The problem this site poses is one of mixed chemistry. The target, tRNA (guanosine(18)-2'-O)-methyltransferase from Pseudomonadota, offers greasy side chains (I86, V88, I117, I134) set among charged ones (E85, D89, R112, E113, E121), and much of the surface is loop, with exposed backbone that can hydrogen-bond. A binder has to satisfy all three features at once. The starting design, an 89-residue minibinder, does so mainly with helices 1 and 2. Every structure and every ranking here is a computed prediction; no laboratory measurement of binding supports any of them.

Target sequence: MNTFPLCYLAVDFRTPSNVGALFRLADALGIEKIYLTGTSITPPNPKLKRLSRSTEQSVPFDYRESAVGTAADLREQGYRLICLEIGVDSIELDALEIRPSEKICLILGSEREGVPIELLEMADVVAHIPMRGINASMNVVTACAIASYEITRQLQGV

Starting binder sequence: MSKERFMKQVELLAPLFIGAVQYGDEDFYRRQKRYLFLFLEKYLKSEEKKEKAKKAGERFLEEIKKVGYEESLKAGEEFVKEIEKIWNE

In each step, mutations are made to the parent sequence, meaning the best design so far. The starting design is the first parent.

Problem: How should the variant with R to P at position 34 be ranked against the parent sequence in binding the target?

Solution: Far below it, by prediction. In the parent, R34 sits on binder helix 2 and its side chain hydrogen-bonds to the backbone of target E113. Proline cannot make that bond and tends to disrupt a helix, which probably explains the drop. The variant's modelled pose is too uncertain to show what replaces the contact. The parent stays.

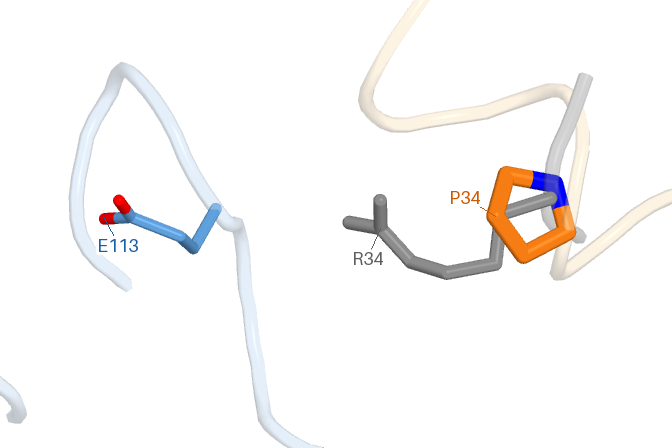
R34P beside target residue E113, with the old side chain gray, the new one orange and the target blue. Each close-up shows one of several predicted models, with close polar atoms joined by dashes; only those that persist from model to model count as bonds in the text.

Problem: Does F to H at position 28 compromise binding relative to the parent sequence?

Solution: Yes, predicted binding is worse. F28, on helix 2, lies against I86, A136 and S137 of the target. Histidine is smaller and more polar, so it likely fills this mostly greasy pocket less well, though its own placement is not reliably modelled. The parent is kept.

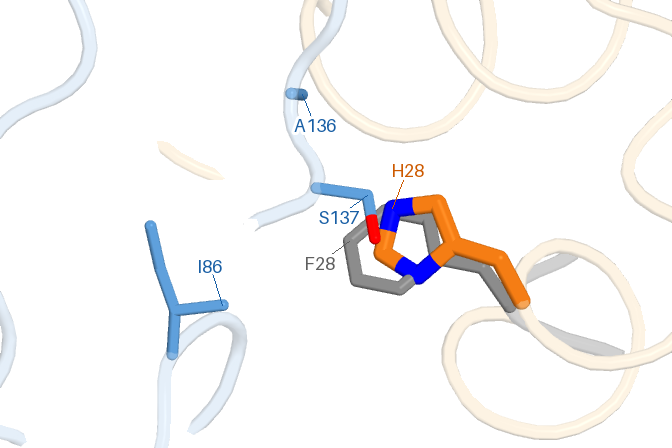
F28H beside target residues I86, A136 and S137.

Problem: Do G to V at position 19, D to W at position 27 and Q to V at position 32 together compromise recognition of the target?

Solution: Yes, predicted recognition is badly compromised. D27 forms a salt bridge with target R112, and Q32 hydrogen-bonds to the backbone of I86; neither tryptophan nor valine can do the same job. G19 has only a marginal contact with I134. Losing the two polar contacts is a reasonable explanation, but the three mutations are not separated and the new pose is unreliable. The parent stands.

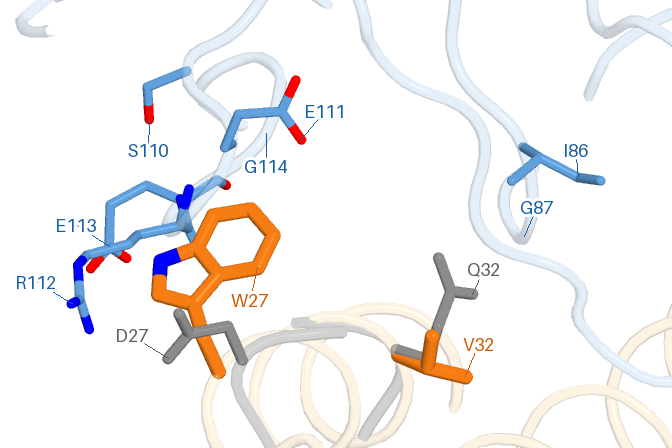
D27W and Q32V, laid onto the earlier design's pose, near target residues I86, G87, S110, E111, R112, E113 and G114.

Problem: How should the variant with L to E at position 13, Q to R at position 22 and F to A at position 28 be ranked against the parent sequence?

Solution: Below it, by prediction. L13 touches G87, Q22 has no lasting contact, and F28 again covers I86, A136 and S137. Alanine is far smaller than phenylalanine, so lost greasy contact may contribute, but the blame cannot be divided among the three, and no reliable pose is available. The parent is unchanged.

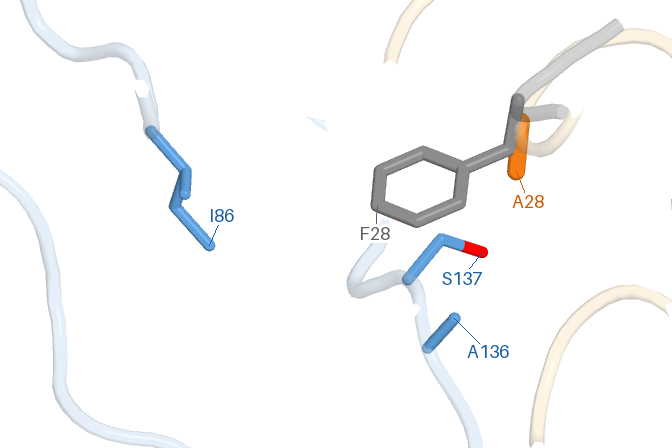
F28A beside target residues I86, A136 and S137.

Problem: Does L to H at position 38 compromise binding relative to the parent sequence?

Solution: No, predicted binding improves. L38 rests on target I117 from helix 2. H38 keeps that contact and adds a hydrogen bond to E121, while R34 also comes to rest on I117. The likely benefit is a polar partner for E121 at no cost to the greasy contact. This variant becomes the parent sequence.

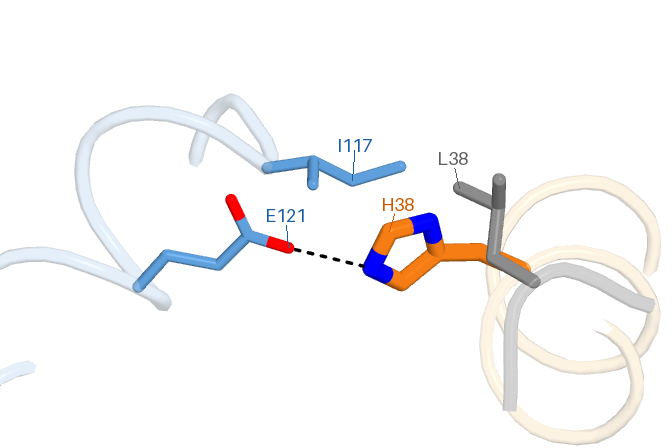
L38H beside target residues I117 and E121.

Problem: Does V to A at position 80 compromise recognition of the target?

Solution: No, predicted recognition is about the same. Position 80 is on helix 4, and neither valine nor alanine has a steady contact with the target, which fits the absence of any effect. The parent is retained.

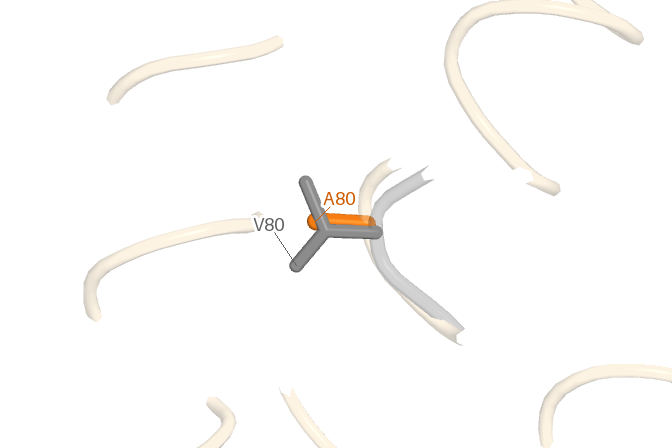
V80A, with no target residue close enough to be drawn.

Problem: How should the variant with L to P at position 16, Y to V at position 23 and F to Y at position 39 be ranked against the parent sequence?

Solution: About level with it, by prediction. P16 and V23 keep only weak contact where L16 covered I86 and Y23 covered I134 and N135. Y39, however, now rests on D89, and Q9 moves its hydrogen bonding from the backbone of V88 to that of D89 and S90. Side-chain hydrogen bonds from R31 to S110 and from Q32 to I86, both to backbone, disappear. Gains may offset losses, but the trio hides each mutation's share. The parent does not change.

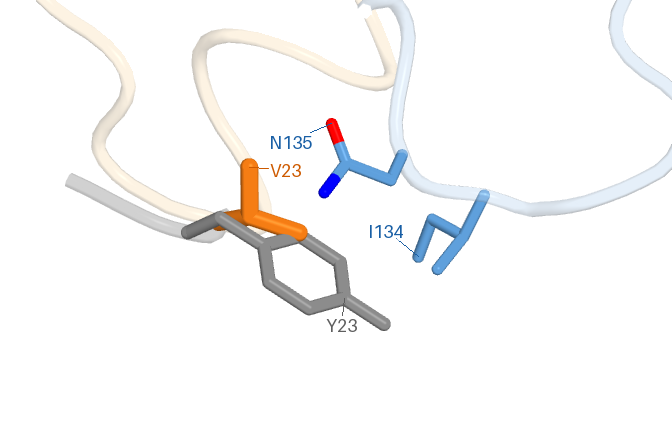
Y23V beside target residues I134 and N135.

Problem: Does Q to D at position 9 compromise binding relative to the parent sequence?

Solution: No, it roughly matches the parent in predicted binding. Q9, on helix 1, hydrogen-bonds to the backbone of V88. D9 loses that bond and sits near D89, which carries the same negative charge. Elsewhere R31 gains a salt bridge with E85, while D27 loses its own with R112. These changes plausibly cancel out. The parent remains.

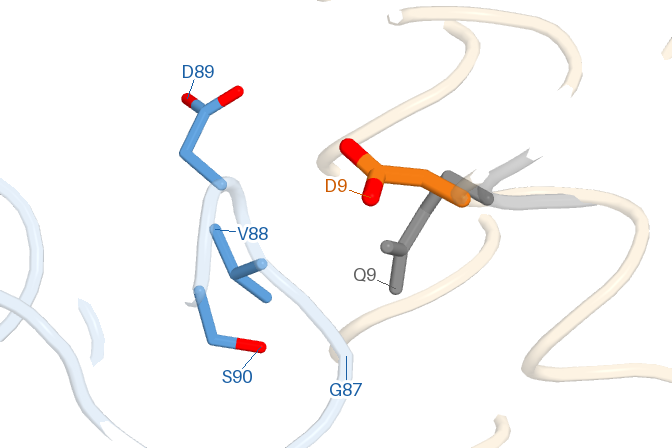
Q9D beside target residues G87, V88, D89 and S90.

Problem: Does Y to K at position 35 compromise recognition of the target?

Solution: Yes, predicted recognition is badly compromised. Y35 is a hub on helix 2: it hydrogen-bonds to E85 and to the backbone of V115, and it lies against E85, V88, I117 and L120. Lysine has a charge that could suit E85, but no aromatic ring to cover the greasy neighbors, a likely reason for the fall. Its pose is not dependable. The parent is kept.

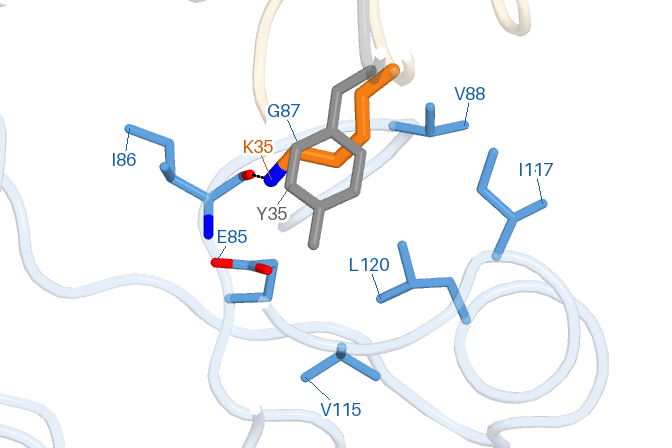
Y35K near target residues E85, I86, G87, V88, V115, I117 and L120.

Problem: How should the variant with Q to D at position 9, L to A at position 13 and K to Q at position 49 be ranked against the parent sequence?

Solution: Above it, by prediction. Here D9 rests on V88 and hydrogen-bonds to the backbone of D89, despite the like charge nearby. A13 barely reaches V88, F39 now covers V88 and D89, and R31 gains a salt bridge with E85. Position 49 has no steady contact either way. Q9D alone came out level, so the gain depends on at least one of its companions; perhaps the smaller A13 lets helix 1 settle closer. This variant is the new parent sequence.

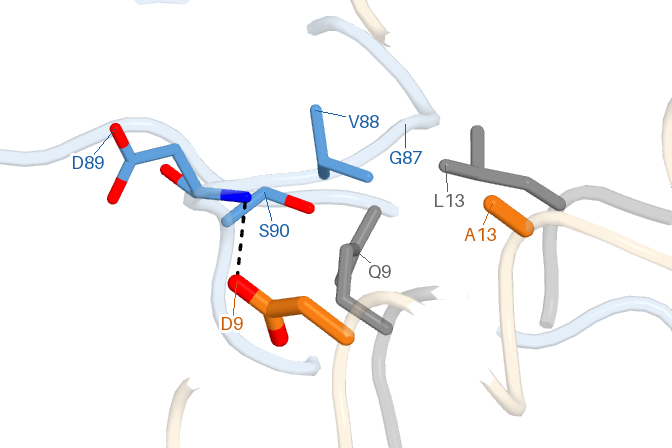
Q9D and L13A beside target residues G87, V88, D89 and S90.

Problem: Does L to S at position 16 compromise binding relative to the parent sequence?

Solution: Yes, predicted binding is worse. L16 covers I86; S16 barely reaches A136, and R31 loses its contact with G114. Serine is small and polar, so the greasy I86 is probably left poorly covered. The parent stays.

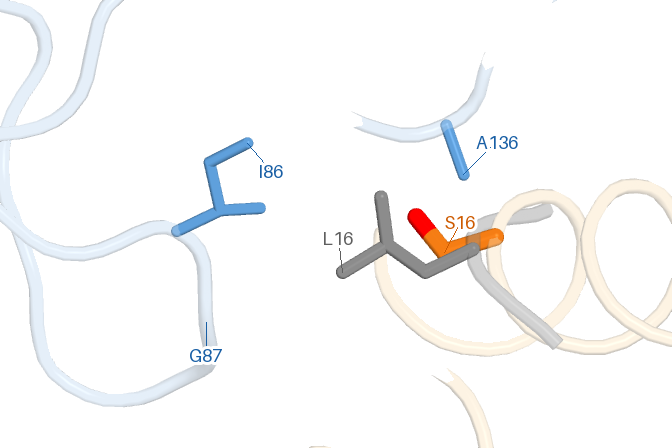
L16S beside target residues I86, G87 and A136.

Problem: Does Y to R at position 43 compromise recognition of the target?

Solution: Yes, predicted recognition is worse. Y43 both hydrogen-bonds to D89 and lies against it. R43 forms a salt bridge with D89 instead, but D9 loses its hydrogen bond to the D89 backbone and K42 loses its salt bridge with D89. The new charge pair may simply displace existing partners. The parent is unchanged.

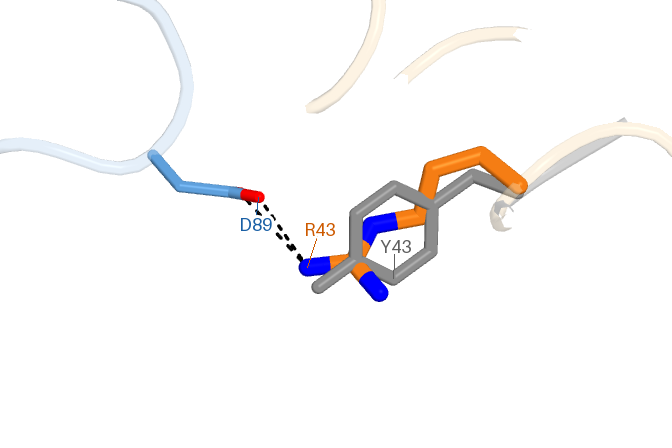
Y43R beside target residue D89.

Problem: How should the variant with P to K at position 15 be ranked against the parent sequence?

Solution: Above it, by prediction. Position 15 is on helix 1 and has no steady target contact before or after, so the contacts do not explain the gain. Lysine suits a helix better than proline does, which may steady the binder itself. This variant becomes the parent sequence.

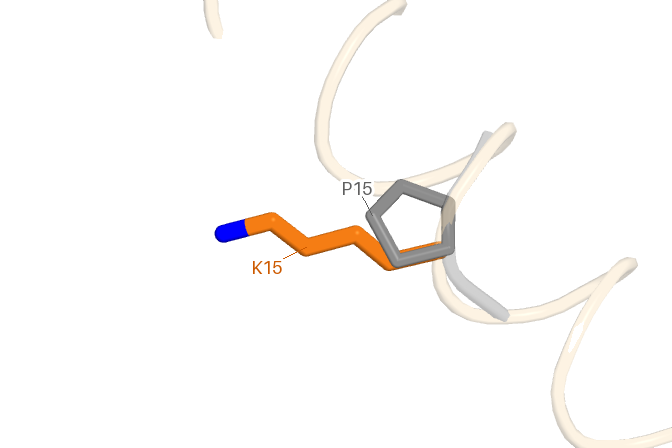
P15K, with no target residue close enough to be drawn.

Problem: Do D to K at position 9, R to N at position 30 and R to E at position 34 together compromise binding relative to the parent sequence?

Solution: Yes, predicted binding falls far. K9 still touches V88 but loses the hydrogen bond to the D89 backbone. E34 rests on I117 but no longer bonds to the backbone of E113. N30 merely leaves the vicinity of R112, a like charge. Contacts from L12 to G87, Q22 to I134 and K42 to D89 also vanish. The lost polar contacts probably matter, though no single mutation can be blamed. The parent stands.

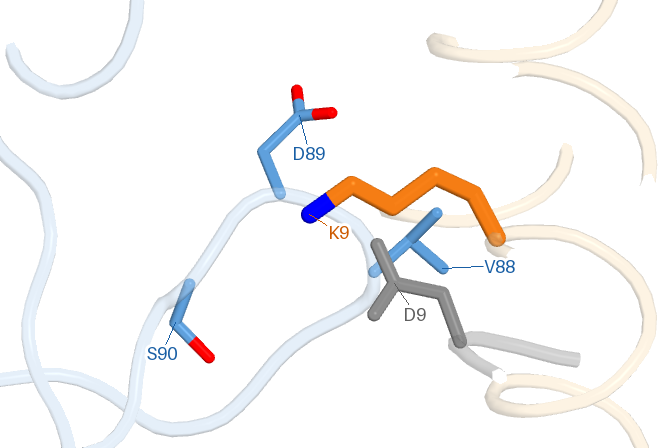
D9K beside target residues V88, D89 and S90.

Problem: Do Y to V at position 23, Q to R at position 32 and Y to R at position 35 together compromise recognition of the target?

Solution: Yes, predicted recognition is badly compromised, even though new contacts appear. R32 keeps its bond to the I86 backbone and adds a salt bridge with E85. R35 reaches the backbone of I86 and V88, but gives up Y35's bonds to E85 and the V115 backbone and its contact with I117. V23 loses I134, and R34 loses its bond to E113. Replacing the aromatic hub is a plausible cause, unproven within a trio. The parent is retained.

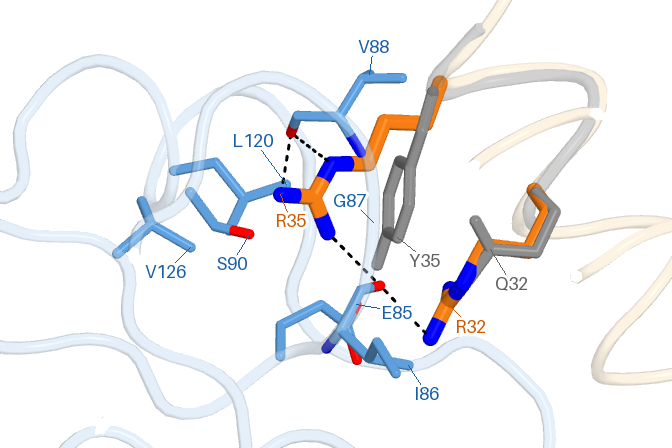
Y35R and Q32R near target residues E85, I86, G87, V88, S90, L120 and V126.

Problem: How should the variant with Y to R at position 43 be ranked against the parent sequence, now that the parent carries K15?

Solution: About level with it, by prediction. R43 again trades the tyrosine's contacts for a salt bridge with D89, but this time no neighboring contact is lost, which may be why the earlier penalty is absent. The parent remains.

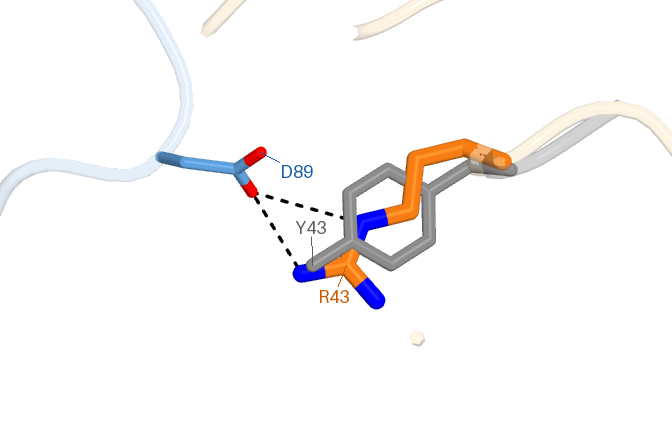
Y43R beside target residue D89, in the parent carrying K15.

Problem: Do Y to L at position 29, Y to R at position 43 and L to F at position 73 together compromise binding relative to the parent sequence?

Solution: No, the variant roughly matches the parent in predicted binding. Positions 29 and 73 have no steady target contact before or after, and R43 makes its salt bridge with D89 as before. Small gains, R34 on I117 and H38 on E121, bring no visible advantage. The parent is not replaced.

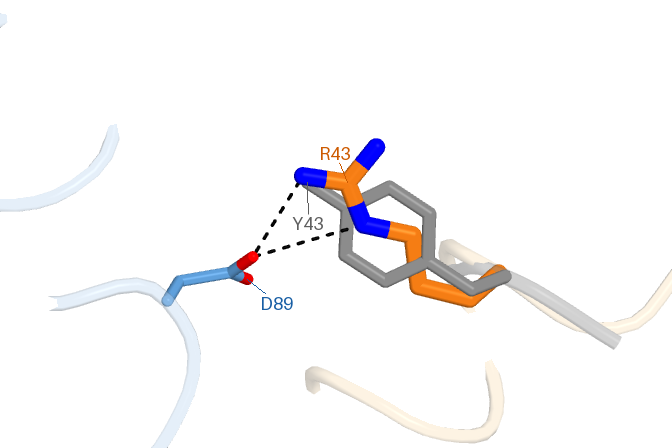
Y43R, from the variant that also carries Y29L and L73F, beside target residue D89.

The best design overall is therefore the parent that gained K15. It differs from the starting design by Q9D, L13A, P15K, L38H and K49Q, and is predicted to bind far better.

Final binder sequence: MSKERFMKDVELAAKLFIGAVQYGDEDFYRRQKRYLFHFLEKYLKSEEQKEKAKKAGERFLEEIKKVGYEESLKAGEEFVKEIEKIWNE

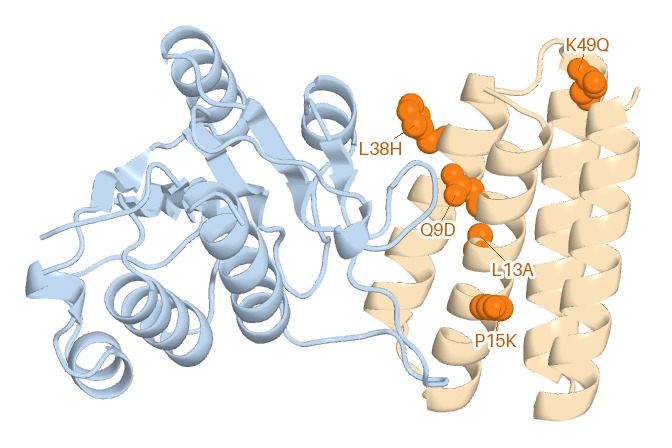
The whole final complex, target pale blue and binder pale orange, with the side chains that differ from the start as orange spheres.

What does this target want from a binder? The predictions favor a helix 2 that carries most of the interface. Position 35 wants tyrosine, an aromatic ring that also hydrogen-bonds, against E85, I117 and L120; lysine fails there alone, and arginine fails in a trio. Position 34 wants arginine for the E113 backbone; proline is harmful, and glutamate appears only in a failed trio. Position 28 wants a large greasy ring against I86 and A136, and position 38 a histidine that serves both I117 and E121. D27 and Q32 make fitting polar contacts with R112 and the I86 backbone, but their importance is untested singly.

On helix 1, leucine at position 16 is favored over serine for covering I86, though proline is tolerated in one trio. Aspartate at position 9 works in the company of A13 and Q49, but alone brings no gain. Near D89, tyrosine or arginine can serve at position 43, provided neighboring contacts survive. Avoid small or polar replacements in the greasy pockets, avoid giving up bonds to loop backbone, and do not assume that a new salt bridge repays what it displaces. Finally, P15K is a reminder that a residue without target contacts can still matter to the prediction.